A minibinder against a clostridial DUF2007 domain-containing protein

The starting design is a 72-residue minibinder that rests its second and third helices and its C-terminal tail against a DUF2007 domain-containing protein from Clostridia. All structures and effects on binding described here come from prediction, not from laboratory tests.

Target sequence: MTYIWINPVTEHMYQVSTLEAFLERHGLTRVRCRGDWGAVVREKYRIRASETEGTVVDARCPMACNLARELTQGSAPEGIPGNFHIPDIEPILIHCAREISAREDLKGSPKLITAPCRALAEAGNALELADTRFLTWNGLMESVGEILPGDPPEDSPIPPGFFDSLGLEMDSLTGRGPIEAYIRAGGRDEARLAELLYCENGCHNGDGVVRNG

Starting binder sequence: NEFFEFYEELEEYIEDYDEEFREFMIEYAYYMYEEMLENGEDMDEFEDEIWTTVYVQEEAAENRDGYDEYYV

The two are predicted to dock like this:
């Protein structure tokens, strides 16, 4: 039996019955996490912000995080005036995958983790979790030989604002250009946290869910 | 040893949770302990990771927020 975890962008592309019928046709059994990993990750950022001077950088998005690392720790470090801390806090999707790979009730069965973008799927596969593979949603459809018609939602189920409930002074940016400009300018002295999403307006524009044909 | 002492403390703390969640937390703690050993991290970091997870789950249940977004 092959288990599959469906990322929130993919979940919102379809009616539940349509998605469930697709999974059933291809012998895939949907699983959900028991842990509230969004809340856990948010708390990890609250704690890190309380322990760190300067601005804690959102490391949930691999593309944004890599850009921030290149700009702050690359070959020209003297040009960045800000005080940025890039934490070792894993994305929420990785927390979900670690639970699923560790679950005794799923032991010994193949597990698929769907991601909205290639960068996140690649980051997950690098972990080599037991019996667990990461695929983009588009990659999954290609692998089973059926395209389920649907469009990413108009509004992201993963919008900017994930950290708003912490009540911290923060900045929020999406897109490579705004992120690069922000980091190169040194950010803002008052910001305790910088939310960074590489895809404009959120992961619903990720290359793993957007189709060109 | 240190893991066994932690395990007993964890098991006692979560005894009032439903069986499925208790089993999950114990299995997850064991998994994270093995990851800690492989990565050379210390026991304090491991305990902080597990307790953060438990406390967040407990707080969410008390507030009846109940729903959180699944982020990637």
């Amino acid at each position: 039996m092959t288990y599959i975890w469906i990322n929130p962008v993919t979940e919102h592309m379809y009616q539940v019955s349509t998605l469930e019928a697709f999974l059933e046709r291809h012998g895939l059994t949907r699983v959900r996490c028991r842990g509230d990993w969004g809340a856990v990750v948010r708390e990890k950022y609250r704690i890190r912000a309380s322990e760190t001077e300067g601005t804690v950088v959102d490391a949930r998005c691999p593309m944004a995080c890599n850009l921030a690392r290149e700009l702050t720790q690359g070959s020209a470090p003297e040009g960045i005036p800000g005080n940025f801390h890039i934490p070792d806090i894993e994305p929420i999707l990785i927390h979900c995958a670690r639970e699923i790979s560790a679950r005794e009730d799923l032991k010994g069965s193949p597990k698929l983790i769907t991601a909205p973008c290639r960068a996140l799927a690649e980051a997950g596969n690098a972990l080599e979790l037991a019996d667990t593979r990461f695929l983009t949603w588009n990659g999954l459809m290609e692998s089973v030989g059926e395209i389920l018609p649907g469009d990413p939602p108009e509004d992201s189920p993963i919008p900017p604002g994930f950290f708003d409930s912490l009540g911290l002074e923060m900045d929020s940016l999406t897109g490579r250009g705004p992120i690069e400009a922000y980091i190169r300018a040194g950010g803002r002295d008052e910001a305790r946290l910088a939310e960074l999403l590489y895809c404009e307006n959120g992961c619903h524009n990720g290359d793993g869910v957007v189709r060109n044909g | 040893n240190e893991f066994f002492e932690f395990y007993e403390e964890l098991e006692e703390y979560i005894e009032d949770y439903d069986e499925e969640f208790r089993e999950f937390m114990i299995e997850y703690a064991y998994y994270m302990y093995e990851e800690m050993l492989e990565n050379g991290e210390d026991m304090d970091e491991f305990e902080d990771e597990i307790w953060t997870t438990v406390y967040v789950q407990e707080e969410a249940a008390e507030n009846r927020d109940g729903y959180d977004e699944y982020y990637v």

In the binder's second helix, Phe24 and Tyr28 lie against target Trp37, while Tyr31 and Glu35 engage target Arg98. The third helix sets Thr53 on target Trp37 and Val56 on target Ala39, Val40 and Glu43, and the tail reaches a hydrophobic patch around target Ile158. Each step alters the reference, meaning the best binder so far, which is initially the starting design.

The binder bearing p.Thr53Ile is predicted to stick to the target better than the reference. Threonine touches only target Trp37, whereas isoleucine also reaches Val40. Replacing a hydroxyl with hydrocarbon probably suits these two nonpolar neighbours, although binder Gln57 loses its contact with target Gly35. The change is carried forward.

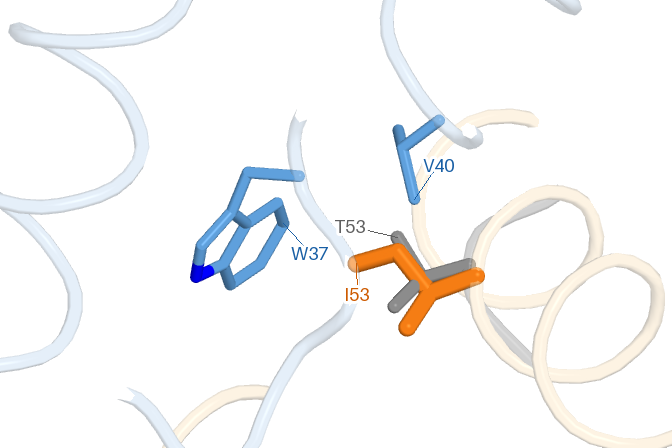
The p.Thr53Ile change beside target Trp37 and Val40, with the old side chain gray, the new one orange and target residues blue. Only one of the repeated predictions is pictured each time, with dashes for its possible hydrogen bonds; the text follows the consensus of the predictions, so the two can differ.

Carrying p.Glu27Ile, the modelled complex appears much less stable than the reference. Glu27, in the second helix, hydrogen-bonds to the backbone of target Glu104; with isoleucine, no reliable binding arrangement emerges. A wholly nonpolar side chain may be ill suited to this polar edge of the site, and the change is dropped.

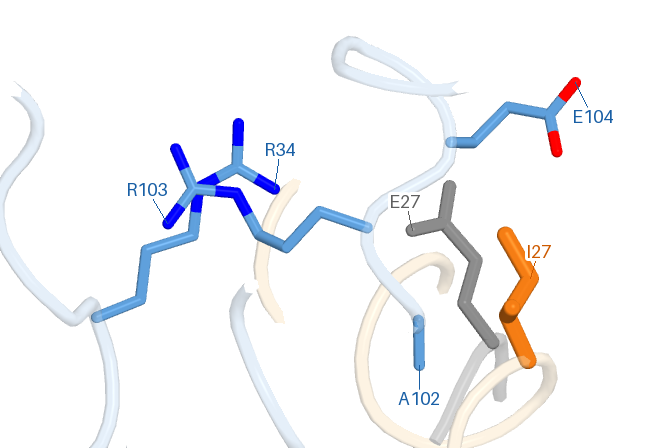
The p.Glu27Ile change with target Arg34, Ala102, Arg103 and Glu104.

When p.Tyr28Ile, p.Glu35Asp and p.Ala60Leu are introduced together, the predicted complex is weaker. Ile28 keeps target Trp37 and Glu99 but no longer reaches Arg98, and the shorter Asp35 forfeits the salt bridge to that arginine. Leu60 adds a contact with target Asp36, and other contacts rearrange. A looser hold on Arg98 is a plausible cause, but the three effects cannot be separated, and none of the changes is kept.

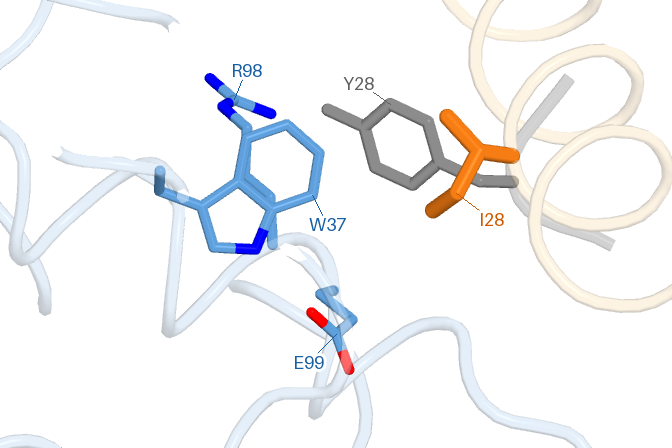
The p.Tyr28Ile change with target Trp37, Arg98 and Glu99.

With p.Glu20Arg applied, binding is expected to be reduced. Glu20, in the second helix, forms a salt bridge with target Arg34. Arginine instead brings two positive charges together, and their repulsion probably explains the setback. The reference stands.

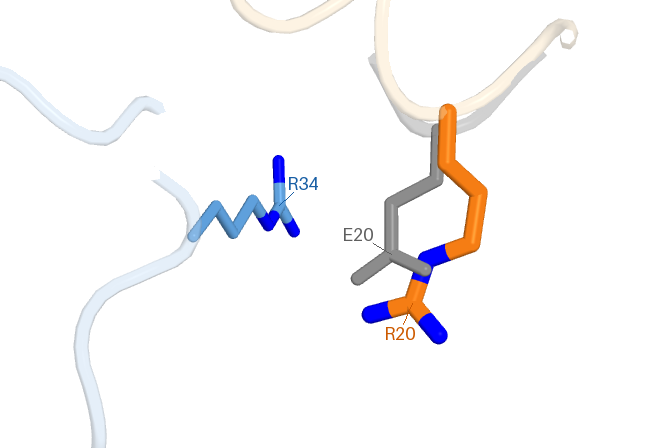
The p.Glu20Arg change beside target Arg34.

Relative to the reference, p.Val56Ile makes the computed interaction weaker. Isoleucine meets the same target residues as valine, Ala39, Val40 and Glu43, and binder Gln57 gains a hydrogen bond to the backbone of target Arg34. These contacts do not explain the loss, though the extra carbon may crowd two closely fitted helices. Valine stays.

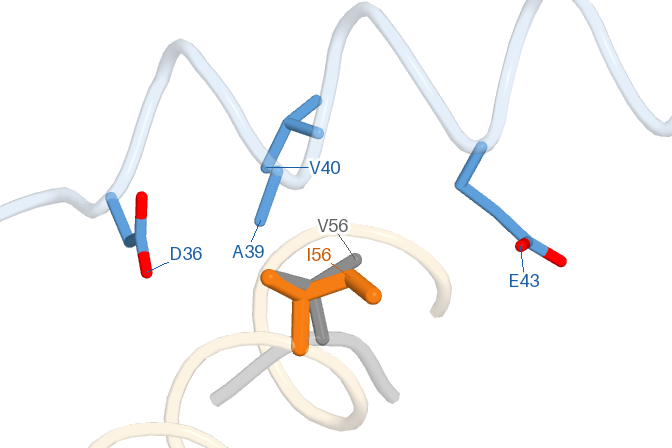
The p.Val56Ile change with target Asp36, Ala39, Val40 and Glu43.

The binder bearing p.Phe24Tyr is predicted to hold the target less well than the reference. Phenylalanine lies against target Arg34, Gly35, Trp37 and Glu99; tyrosine loses Gly35, and the binder shifts on the target, bringing its Gln57 to target Gly35 and Asp36. The added hydroxyl may be hard to accommodate here, and the change is discarded.

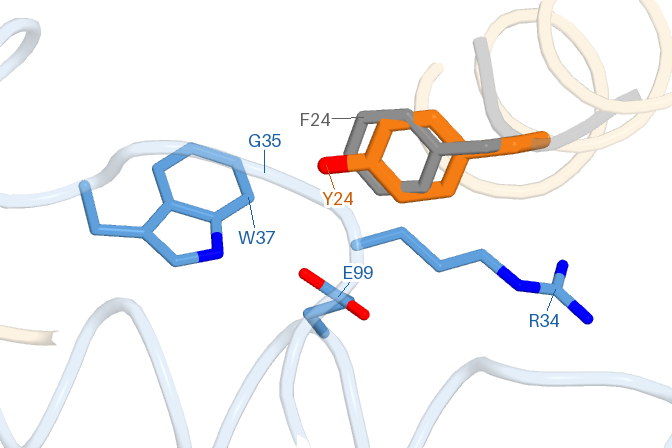
The p.Phe24Tyr change with target Arg34, Gly35, Trp37 and Glu99.

Carrying p.Glu27His, p.Glu35Arg and p.Tyr55Ala, the complex appears far less stable in the model, which cannot place the binder with confidence. The original side chains supply a hydrogen bond to target Glu104, a salt bridge to Arg98 and packing against Glu43, respectively. Arginine at binder position 35 could repel target Arg98, but no single change can be blamed. All three are dropped.

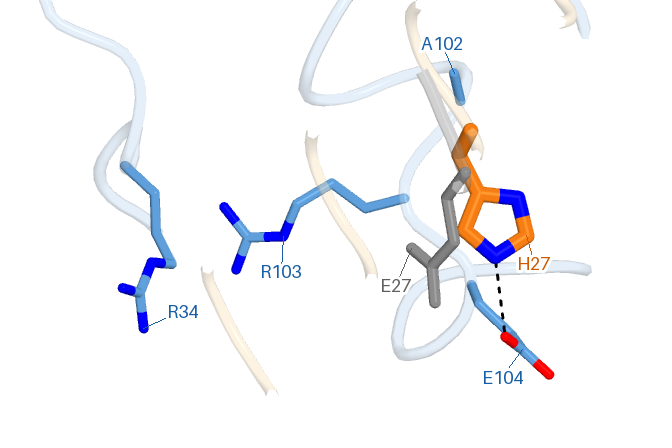
The p.Glu27His change with target Arg34, Ala102, Arg103 and Glu104.

When p.Glu27Thr is introduced, the predicted complex is about as tight as the reference. Threonine only grazes target Ala102 and Glu104, giving up the backbone hydrogen bond. That bond therefore seems dispensable, and the contrast with isoleucine suggests that a small polar group is easier to house here. The reference retains glutamate.

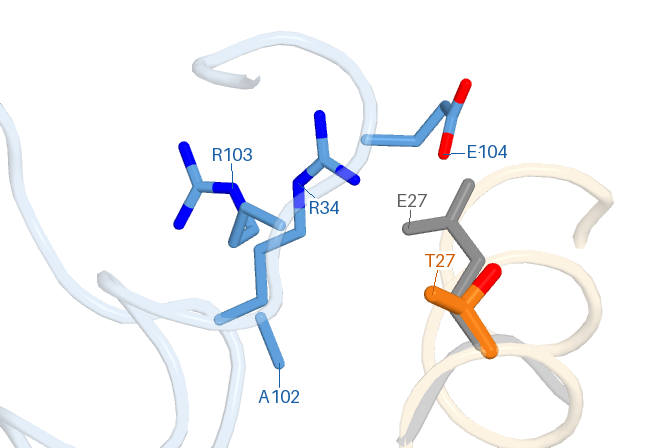
The p.Glu27Thr change with target Arg34, Ala102, Arg103 and Glu104.

With p.Glu27Phe, p.Tyr31Phe and p.Glu35Ala applied, binding is expected to be greatly reduced, and no dependable model of the complex results. The set removes both the tyrosine hydroxyl and the carboxylate that bond to target Arg98, and it makes binder position 27 hydrophobic. Any of these could contribute, and none is carried forward.

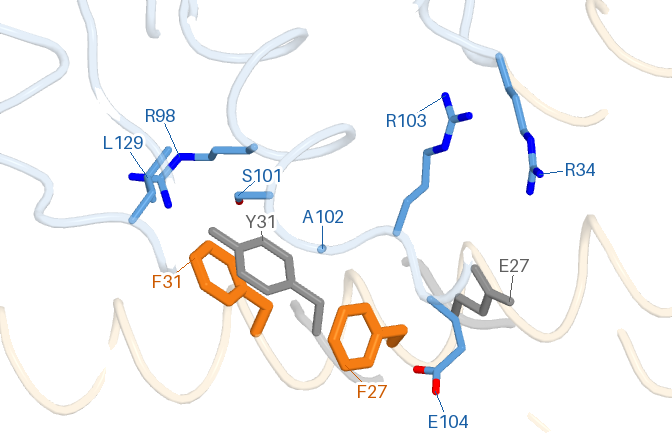
The p.Tyr31Phe and p.Glu27Phe changes with target Arg34, Arg98, Ser101, Ala102, Arg103, Glu104 and Leu129.

Relative to the reference, p.Val56Leu makes the predicted interaction much weaker. Valine sits against target Ala39, Val40 and Glu43, whereas the leucine variant finds no convincing position on the target. Together with the isoleucine result, this suggests little room for anything longer than valine, which remains in place.

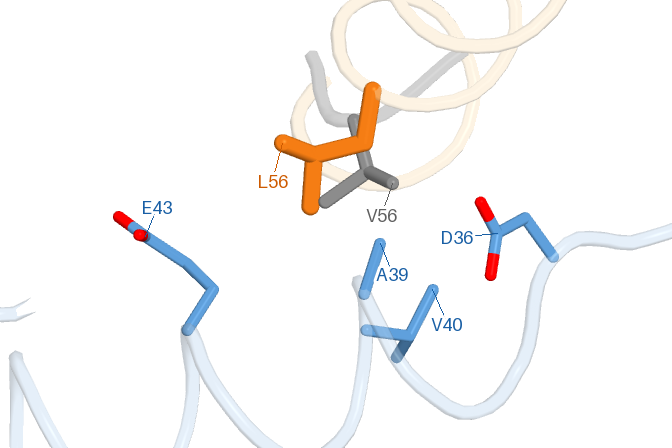
The p.Val56Leu change with target Asp36, Ala39, Val40 and Glu43.

The binder bearing p.Glu20Asp is predicted to stick about as well as the reference. Aspartate keeps the negative charge but, being shorter, makes no lasting contact with target Arg34. The original salt bridge apparently contributes little, as is common for exposed ion pairs. The change is not adopted.

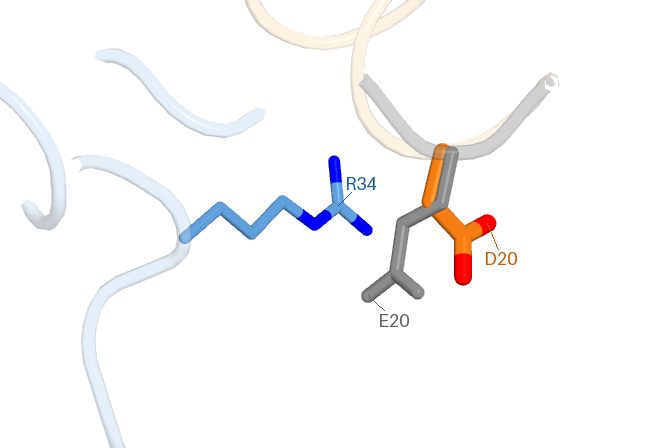
The p.Glu20Asp change beside target Arg34.

Carrying p.Glu20Ser, the modelled complex appears about as stable as the reference. Serine merely brushes target Arg34, while binder Val72 gains backbone hydrogen bonds with target Ile92 and Leu93. Avoiding a positive charge at position 20 thus seems to matter more than supplying a negative one. Glutamate is retained.

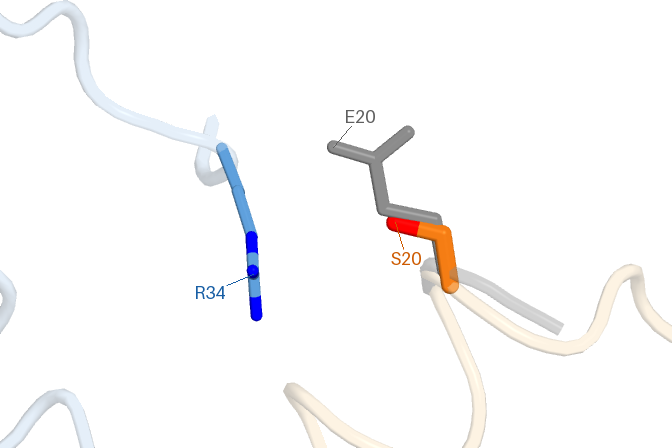
The p.Glu20Ser change beside target Arg34.

When p.Tyr28Phe is introduced, the predicted complex is essentially no different in strength. Phenylalanine preserves the packing against target Trp37, Arg98 and Glu99, and the same backbone bonds appear at binder Val72. The ring seems to do the work at position 28, with little help from the hydroxyl. The reference is unchanged.

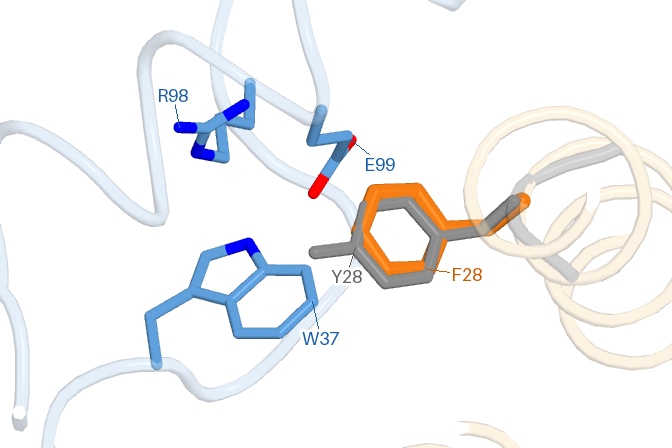
The p.Tyr28Phe change with target Trp37, Arg98 and Glu99.

With p.Phe24Leu applied, binding is predicted to be greatly enhanced. Leucine keeps target Arg34 and Glu99, leaves Gly35 and Trp37, and picks up Arg103. Elsewhere, binder Tyr31, Glu49 and Gln57 gain packing against target Ser101, Lys44 and Gly35, respectively, while binder Thr52 parts from target Glu43. A smaller nonpolar side chain may let both helices settle more closely, which would also fit the poorer result with tyrosine. This variant becomes the reference.

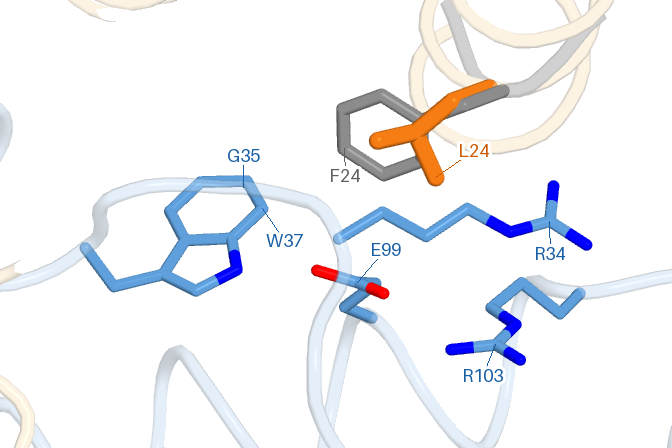
The p.Phe24Leu change with target Arg34, Gly35, Trp37, Glu99 and Arg103.

Relative to the new reference, p.Glu27Asp makes the computed interaction weaker. Aspartate keeps the hydrogen bond to the backbone of target Glu104 and adds contact with Arg103, while binder Tyr70 loses target Pro157. The local contacts offer no clear explanation, but retaining the bond is evidently not enough. The change is dropped.

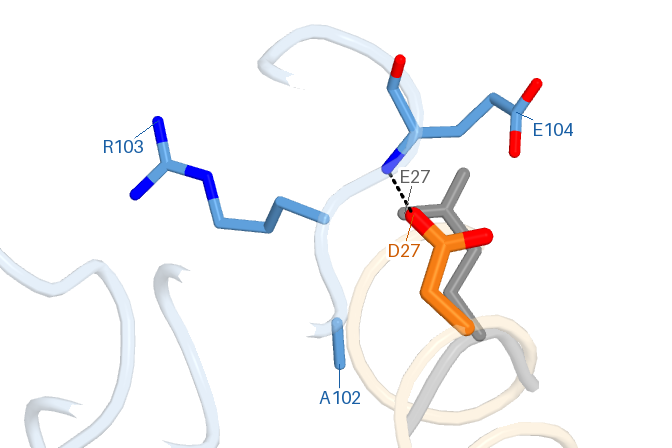
The p.Glu27Asp change with target Ala102, Arg103 and Glu104.

The binder bearing p.Tyr30Leu, p.Asp68Ser and p.Val72Gln is predicted to stick better than the reference. Position 30 makes no sustained target contact before or after. In the tail, Ser68 removes a negative charge close to target Asp36 and lightly touches Asp36, Trp37 and Gly38. Gln72 keeps only target Ile158, giving up packing on Pro116, Leu120 and Cys203 and backbone bonds to Ile92 and Leu93. Relief of repulsion may outweigh these losses, but no variant isolates it. All three changes are carried forward.

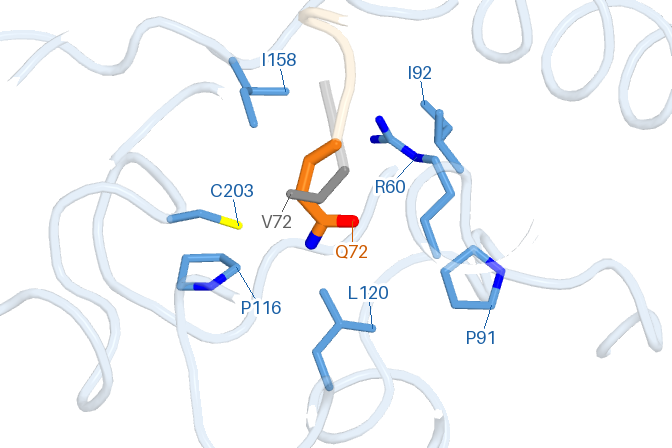
The p.Val72Gln change with target Arg60, Pro91, Ile92, Pro116, Leu120, Ile158 and Cys203.

Carrying p.Val56Tyr, p.Tyr67Trp and p.Glu69Leu, the predicted complex appears much less stable and has no well-defined arrangement. Tyrosine is far bulkier than the valine facing target Ala39, Val40 and Glu43, and Leu69 cannot make the salt bridge that Glu69 forms with target Arg32. Binder Tyr67 has no persistent contact to lose. Crowding at position 56 would match the earlier steps, though the cause is unresolved, and the set is discarded.

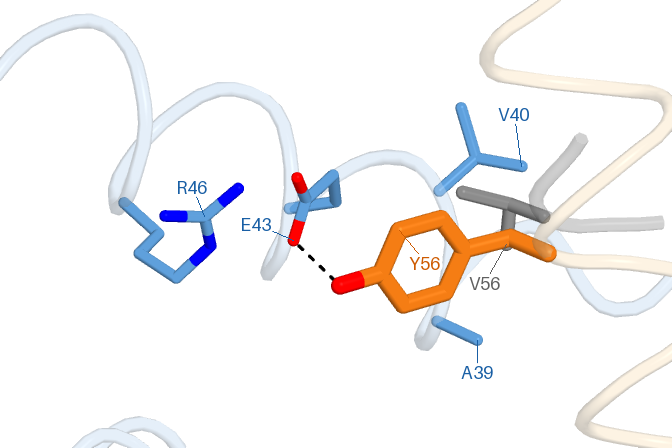
The p.Val56Tyr change with target Ala39, Val40, Glu43 and Arg46.

When p.Asp65Glu is introduced, the modelled complex is about as tight as the reference. Neither side chain at this loop position stays in touch with the target, and the charge is conserved, so little effect is unsurprising. Aspartate is retained.

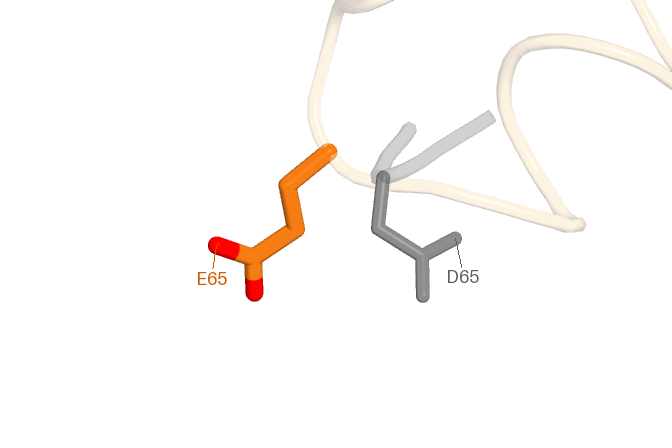
The p.Asp65Glu change, with no target residue near enough to be drawn.

The best design overall combines p.Thr53Ile, p.Phe24Leu, p.Tyr30Leu, p.Asp68Ser and p.Val72Gln. It is predicted to bind far better than the starting design, and its interface is modelled with confidence.

Final binder sequence: NEFFEFYEELEEYIEDYDEEFRELMIEYALYMYEEMLENGEDMDEFEDEIWTIVYVQEEAAENRDGYSEYYQ

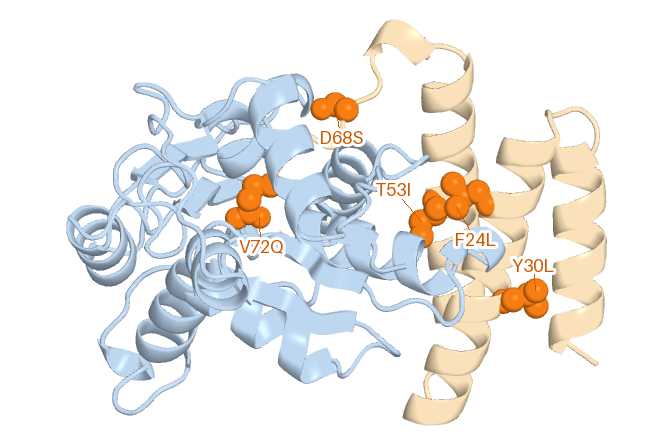
The whole final complex, with the target pale blue, the binder pale orange and side chains that differ from the start as orange spheres.

The predictions favor a binder with closely fitted nonpolar side chains at its centre: leucine at 24 against target Arg34, Glu99 and Arg103, isoleucine at 53 on target Trp37 and Val40, and valine at 56 beside target Ala39. Tyrosine and phenylalanine serve equally at 28. Binder Tyr31 and Glu35 bond to target Arg98, and binder Glu49 and Glu69 pair with target Lys44 and Arg32, although none of these binder positions is tested alone. Position 27 accepts glutamate or threonine, and a neutral residue at 68 may help near target Asp36. The predictions argue against arginine at 20, an aromatic ring at 24, isoleucine or aspartate at 27, and anything larger than valine at 56.